# Fitting a minibinder to an Aha1-like domain

The surface we are covering has strands bearing aromatic and charged side chains, loops rich in glycine and proline, and a helical stretch where small residues leave room for close packing. It belongs to our target, an Activator of Hsp90 ATPase homologue 1/2-like C-terminal domain-containing protein.

Target sequence: MTKALNLNVPVDTLAMEFTREFDAPVAALFRAHAEPDLVKQWLGPYGLEMTIDRWDFHTGGGYRYVHSRDGENYRFNGVFHTVRPNEFVIQTFEFEGAPDMVNIEFMWFEDLGGGRSRLRGRSICPNTEARDALLSSGMEGGMTEGYERLDALLPKL

Starting minibinder, 94 residues: MSEAERRALREVLRVLSDYLDDPDADPQEAIERLREAMRRYPTGGPDSPTGEPPTYLDIVMGLFFYQSQFLKEEDAKRVLRDVKDALERYARSQ

Structure prediction before any mutation:
Amino acid sequence: MTKALNLNVPVDTLAMEFTREFDAPVAALFRAHAEPDLVKQWLGPYGLEMTIDRWDFHTGGGYRYVHSRDGENYRFNGVFHTVRPNEFVIQTFEFEGAPDMVNIEFMWFEDLGGGRSRLRGRSICPNTEARDALLSSGMEGGMTEGYERLDALLPKL
Amino acid sequence: MSEAERRALREVLRVLSDYLDDPDADPQEAIERLREAMRRYPTGGPDSPTGEPPTYLDIVMGLFFYQSQFLKEEDAKRVLRDVKDALERYARSQ
Repeated sequence: MTKALNLNVPVDTLAMEFTREFDAPVAALFRAHAEPDLVKQWLGPYGLEMTIDRWDFHTGGGYRYVHSRDGENYRFNGVFHTVRPNEFVIQTFEFEGAPDMVNIEFMWFEDLGGGRSRLRGRSICPNTEARDALLSSGMEGGMTEGYERLDALLPKL
Repeated sequence: MSEAERRALREVLRVLSDYLDDPDADPQEAIERLREAMRRYPTGGPDSPTGEPPTYLDIVMGLFFYQSQFLKEEDAKRVLRDVKDALERYARSQ
């Protein structure tokens, strides 16, 4: 079974879609997204430190965090519109270097049985320029590294 | 497109072309030259001294500078080519 990130960008849409399978129960996968002390250990690429300013992981909550390396800071925020335990999240995502370029993100947590799970995501960009900017900037590499770090974390939960 | 953005875009595209056309080019040197180009011709964005909203150039370069913090050398040519292609499309649309 492959654990590779599969990113798809459907033509003529504003969507970026992905899937990633994990060797962990869906409850562990969900917990790793819910708890800030866990999120800090995996969310983002290798070599950047994460500082969490807020992680209110519930319907109507929100988040803000900073990734830092070599004196550079990269800041992100969003709101959690919907949080259904072990099942589904709707959130926003904004890189603060590009204010008002806000994606709406859907994340399905799927039980595959046998202690395995799948994350399925869809991110809707506000326009084609935003989508192209995110894709051309190498976003997939950062997601790949984050989910590799998550693979290392999940057995400890 | 402002004159500052036009100058910045021209210089950014020049740096990208120089990097991509040179098989021995160092991606870290290219990244530093891109940072200098954006500093020399201030455009917009939250860290800009101009106070202007970010342009498309600012957005693409801001995202790229984030990604550059974890860019593997084996991926550098592909990533910087994608950035160049996006900015060239933008330039033509102006």

Every structure here is modelled, and every verdict on binding is a prediction drawn from that model rather than a measurement.

The binder lays its third helix across this surface, supported by helix 2, helix 4 and the loop before helix 3. Each candidate carries substitutions in the binder and is compared with the template, our best design so far.

## 1. Candidate Q69L/L80F

Is there any binding penalty from Q69L/L80F?

Result: None is predicted, and no bonus either.

On helix 3, binder Gln69 packs against target Leu48, Arg69 and Tyr74 and hydrogen bonds to that tyrosine. Leucine loses this bond and the Arg69 packing but keeps the rest, including a backbone hydrogen bond to Arg69. Binder Phe65 also loses its backbone bond to target Tyr74. Position 80, on helix 4, makes no lasting target contact with either side chain. The template stays.

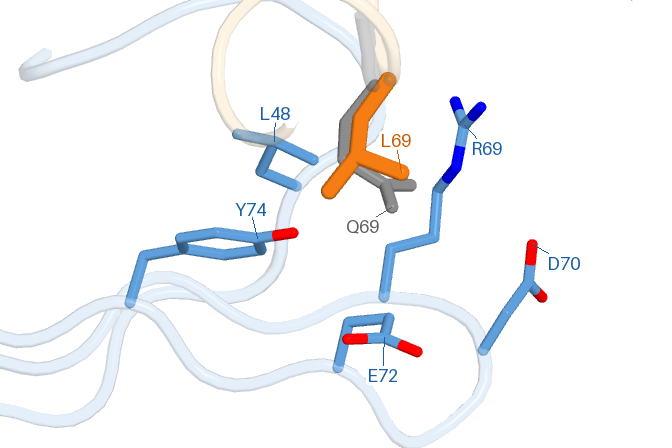
Q69L near target Leu48, Arg69 and Tyr74, with the old side chain gray, the new one orange and target residues blue. Here and below, any dashes link polar atoms that lie close in one sampled model; the text follows the consensus of the predictions, so the two can differ.

## 2. Candidate Y66L

If we make Y66L, do we lose affinity?

Result: Yes, predicted affinity falls sharply.

Binder Tyr66, on helix 3, nestles among target Leu48, His67, Tyr74 and Phe76 and hydrogen bonds to His67. Leucine reaches only Tyr74 and Phe76. The site probably suits a long aromatic side chain with a polar tip, although this substitution cannot separate the ring's contribution from the hydroxyl's. We keep tyrosine.

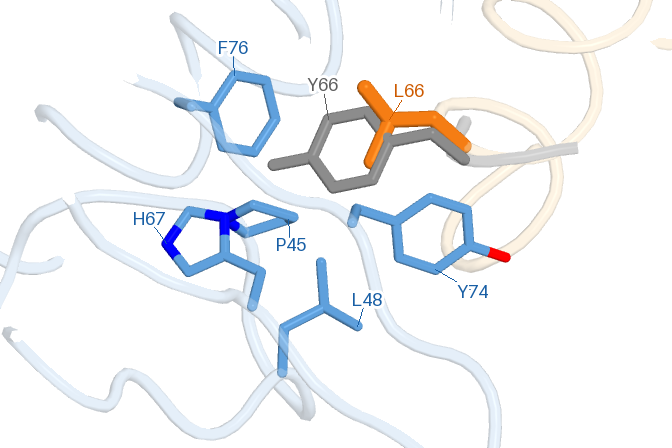
Y66L with target Pro45, Leu48, His67, Tyr74 and Phe76.

## 3. Candidate P46L

Suppose the template acquires P46L: which way does binding move?

Result: Probably nowhere; the prediction stays about flat.

Binder Pro46, in a loop, rests against target Gly97 and Pro99, whereas leucine only grazes target Glu96. Those proline contacts apparently contribute little, but with nothing gained, the template stands.

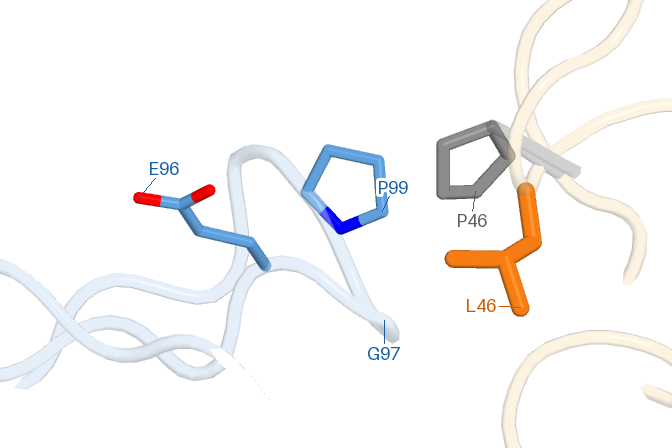
P46L with target Glu96, Gly97 and Pro99.

## 4. Candidate E74K

What is your view: does E74K make the binder stick better?

Result: Yes, it improves predicted binding.

Neither glutamate nor lysine at this helix 4 position holds a contact with the target, so direct contacts do not explain the gain. Elsewhere, binder Asp47 gains a salt bridge to target Arg75, and binder Phe65 and Gln69 settle against target Tyr74 and Pro45, respectively. Some contacts with target Leu48 and Arg69 disappear. The charge reversal may act indirectly, and E74K joins the template.

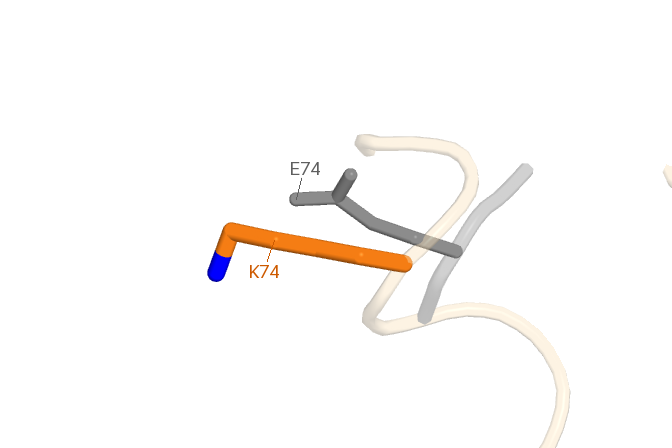
E74K, with no target residue near enough to draw.

## 5. Candidate F65Y

Does F65Y carry a binding penalty?

Result: Yes, a penalty is predicted.

Binder Phe65, on helix 3, leans on target Tyr74. Tyrosine trades that packing for a backbone hydrogen bond. Several other contacts come and go, and among the losses is the salt bridge from binder Asp47 to target Arg75. The added hydroxyl may unsettle a fit that suits a plain ring, so phenylalanine stays.

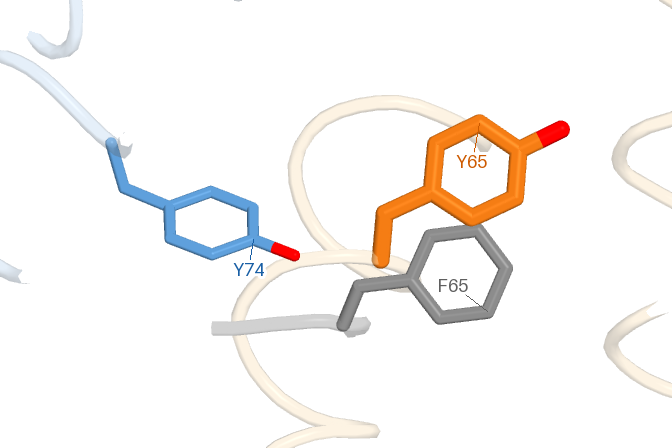
F65Y beside target Tyr74.

## 6. Candidate D47M

Do we give up affinity by making D47M?

Result: Yes, computed affinity drops a long way.

Binder Asp47, in the loop, pairs its negative charge with target Arg75. Uncharged methionine cannot form that salt bridge and finds no stable partner on the target. Contacts along helix 3 also rearrange, but the lost charge pair is the likeliest cause. We retain aspartate.

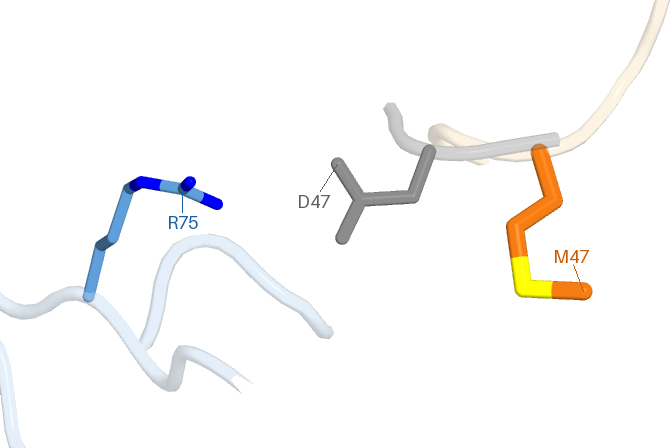
D47M beside target Arg75.

## 7. Candidate F64Y

Imagine the template with F64Y: in which direction does binding go?

Result: Downward, according to the prediction.

Binder Phe64, on helix 3, lies against target Ser137. Tyrosine loses that contact, and binder Tyr56 comes away from target Ala133. A hydroxyl is costly to remove from water unless it finds a partner, which may explain why this ring disengages. The template is unchanged.

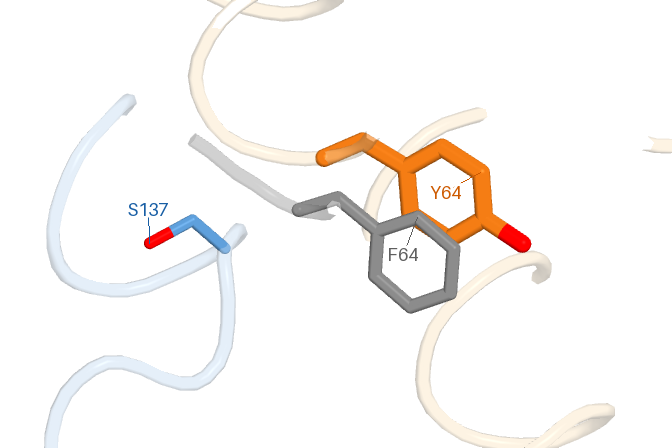
F64Y beside target Ser137.

## 8. Candidate Q69L

Would you expect Q69L alone to make the binder stick better?

Result: No, it makes predicted binding worse.

In the current template, binder Gln69 touches target Pro45 and Leu48 and hydrogen bonds to Arg69 and Tyr74. Leucine packs against Leu48 and Tyr74, leaves Pro45, and makes only a backbone bond to Arg69. Binder Phe70 also shifts its contacts, and binder Lys72 gains a salt bridge to target Glu145.

Leucine plausibly offers too little packing to repay the lost polar contacts. Candidate 1 includes L80F and lacks E74K, so the different verdicts suggest that context matters. We set Q69L aside.

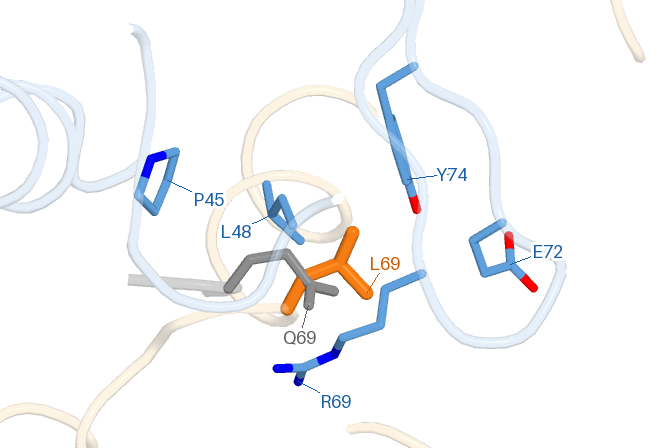
Q69L with target Pro45, Leu48, Arg69, Glu72 and Tyr74.

## 9. Candidate F70M

Is there a cost in binding from F70M?

Result: The model predicts neither a cost nor a bonus.

Binder Phe70, late in helix 3, touches target Gly44, Pro45, Gly142 and Glu145. Methionine lies instead against target Tyr46 and Gly47. This flexible hydrophobic side chain seems to find comparable packing nearby. The template keeps phenylalanine.

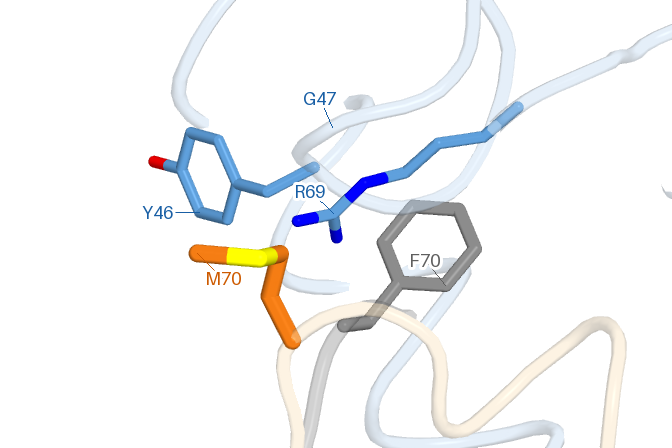
F70M with target Tyr46, Gly47 and Arg69, the old binder laid onto the new pose.

## 10. Candidate Q69F/K72S

If we make Q69F/K72S, do we lose affinity?

Result: No, we are predicted to gain it.

Binder Phe69 gives up glutamine's hydrogen bonds but spreads across target Pro45, Leu48, Arg69 and Tyr74. In the following loop, binder Lys72 only brushes target Glu148, and serine makes no persistent contact. Binder Tyr66 regains target Leu48, while binder Pro46 leaves target Pro99.

A broad ring may cover this patch as leucine cannot, but neither substitution is tested alone, so the credit belongs to the pair. Both enter the template.

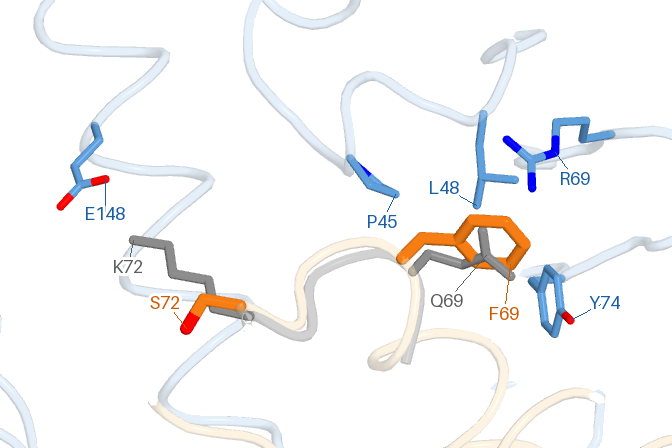
Q69F/K72S with target Pro45, Leu48, Arg69, Tyr74 and Glu148.

## 11. Candidate D82N

If the template takes on D82N, where does binding move?

Result: Most likely nowhere; modelled binding stays roughly level.

Binder Asp82, on helix 4, sits against target Ser136, and the similarly shaped asparagine does the same. The negative charge appears dispensable here. We continue with aspartate.

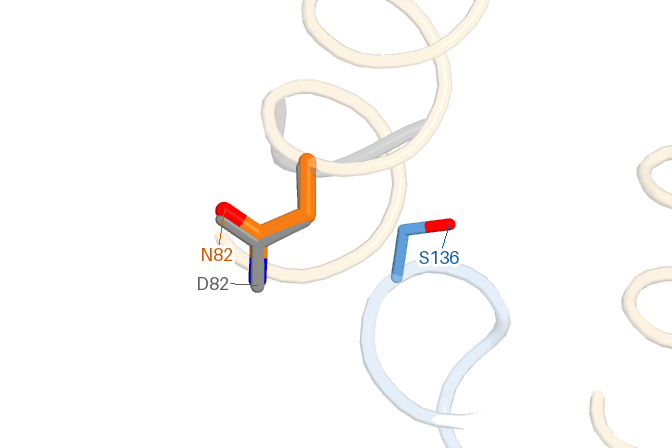
D82N beside target Ser136.

## 12. Candidate A86S

What do you think: does A86S tighten the binder's hold?

Result: No, predicted binding stays roughly where it is.

Binder Ala86, on helix 4, scarcely reaches target Ser136, while serine forms a hydrogen bond with it. Such a bond replaces bonds that both hydroxyls could make with water, which may be why it brings no clear benefit. The substitution is not carried forward.

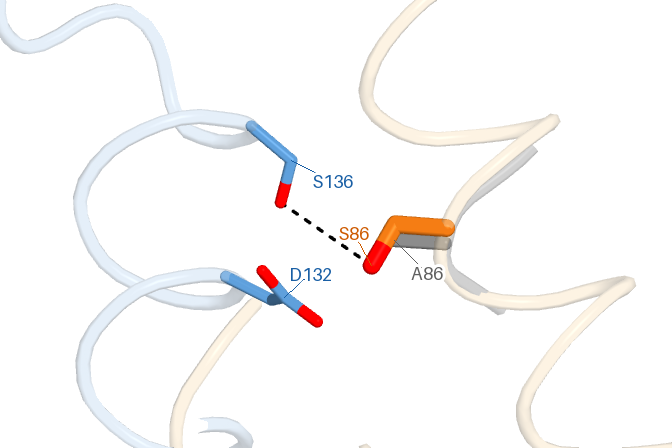
A86S with target Asp132 and Ser136.

## 13. Candidate I59M/D82A

Any binding penalty from I59M/D82A?

Result: Yes, the pair carries a predicted penalty.

Binder Ile59, on helix 3, contacts target Ala98 and Met101, but methionine keeps only Ala98. Binder Ala82 still touches target Ser136, while binder Tyr56 loses target Ala133. The contacts suggest that branched isoleucine fits better, though we cannot assign the loss to either substitution. Neither is kept.

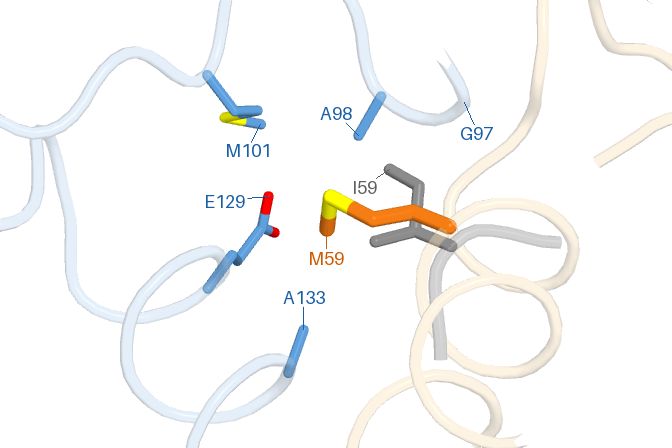
I59M with target Gly97, Ala98, Met101, Glu129 and Ala133.

## 14. Candidate P54H

Does affinity fall if we make P54H?

Result: Yes, it is predicted to fall steeply.

Binder Pro54, in the loop leading into helix 3, rests on target Pro99. Histidine keeps that contact and adds a hydrogen bond to the backbone of target Gly97. However, the binder shifts on the target, losing the salt bridge to Arg75 and packing contacts at Gly97 and Ala133. Proline's rigidity probably helps position the loop, so we keep it.

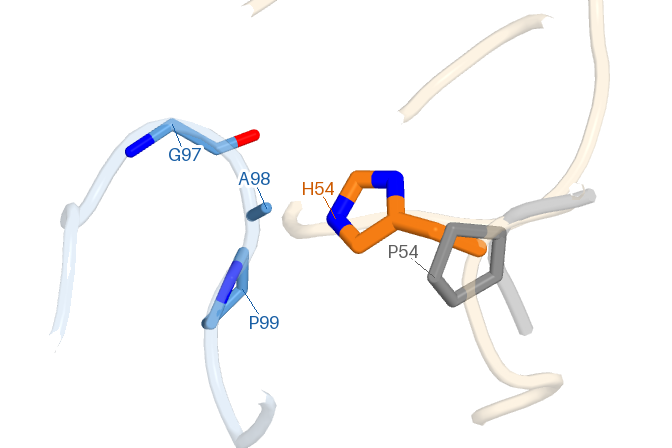
P54H with target Gly97, Ala98 and Pro99, the old binder laid onto the new pose.

## 15. Candidate A86L

Suppose we give the template A86L: which way does binding go?

Result: Upward, the model predicts.

Where binder Ala86 only skims target Ser136, leucine reaches from helix 4 to pack against both Asp132 and Ser136. Binder Tyr56 also gains a hydrogen bond to the backbone of target Glu129. Compared with serine's flat result, this suggests that filling the space matters more than adding a polar group, even beside polar residues. A86L joins the template.

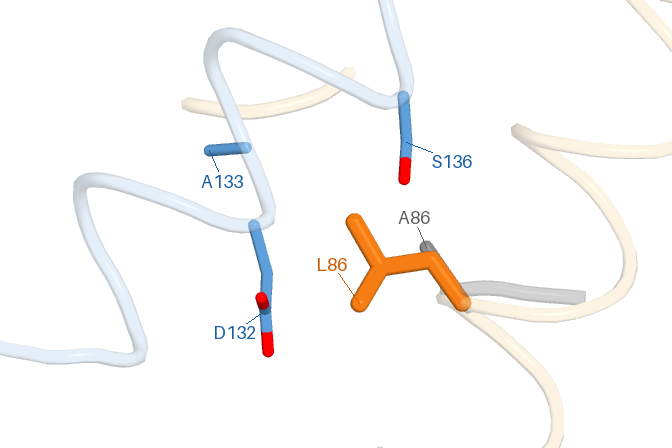
A86L with target Asp132, Ala133 and Ser136.

## What this target wants from a binder

The best design overall carries Q69F/K72S/E74K/A86L. It is predicted to bind far better than the starting design, and its interface is modelled with confidence.

Final sequence: MSEAERRALREVLRVLSDYLDDPDADPQEAIERLREAMRRYPTGGPDSPTGEPPTYLDIVMGLFFYQSFFLSEKDAKRVLRDVKDLLERYARSQ

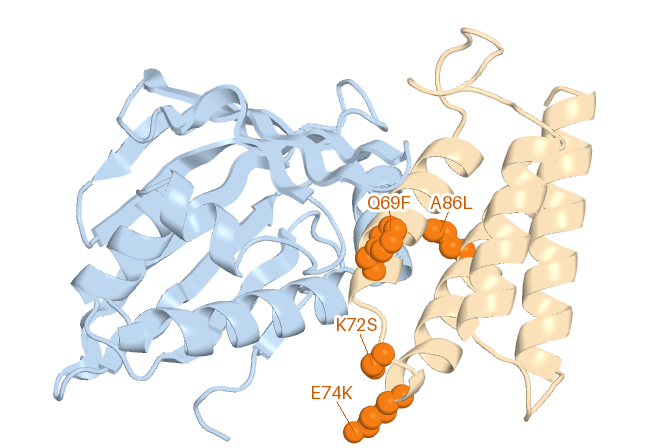
The final complex, with the target pale blue, the binder pale orange and side chains that differ from the start as orange spheres.

The predictions favor an aromatic face on binder helix 3. They prefer tyrosine at 66, bonded to target His67, and phenylalanine at 64 and 65, against target Ser137 and Tyr74. Phenylalanine at 69, tested together with serine at 72, covers the patch around target Leu48. Isoleucine remains the safer choice at 59, while 70 tolerates methionine.

In the binder's loop, they favor aspartate at 47, facing target Arg75, and proline at 54. On helix 4, they favor leucine at 86 for reach and lysine at 74 for reasons that appear indirect, while 82 accepts aspartate or asparagine.

They argue against leucine at 66 or 69, hydroxyls on the rings at 64 and 65, removing the charge at 47, and trading the proline at 54 for a new hydrogen bond.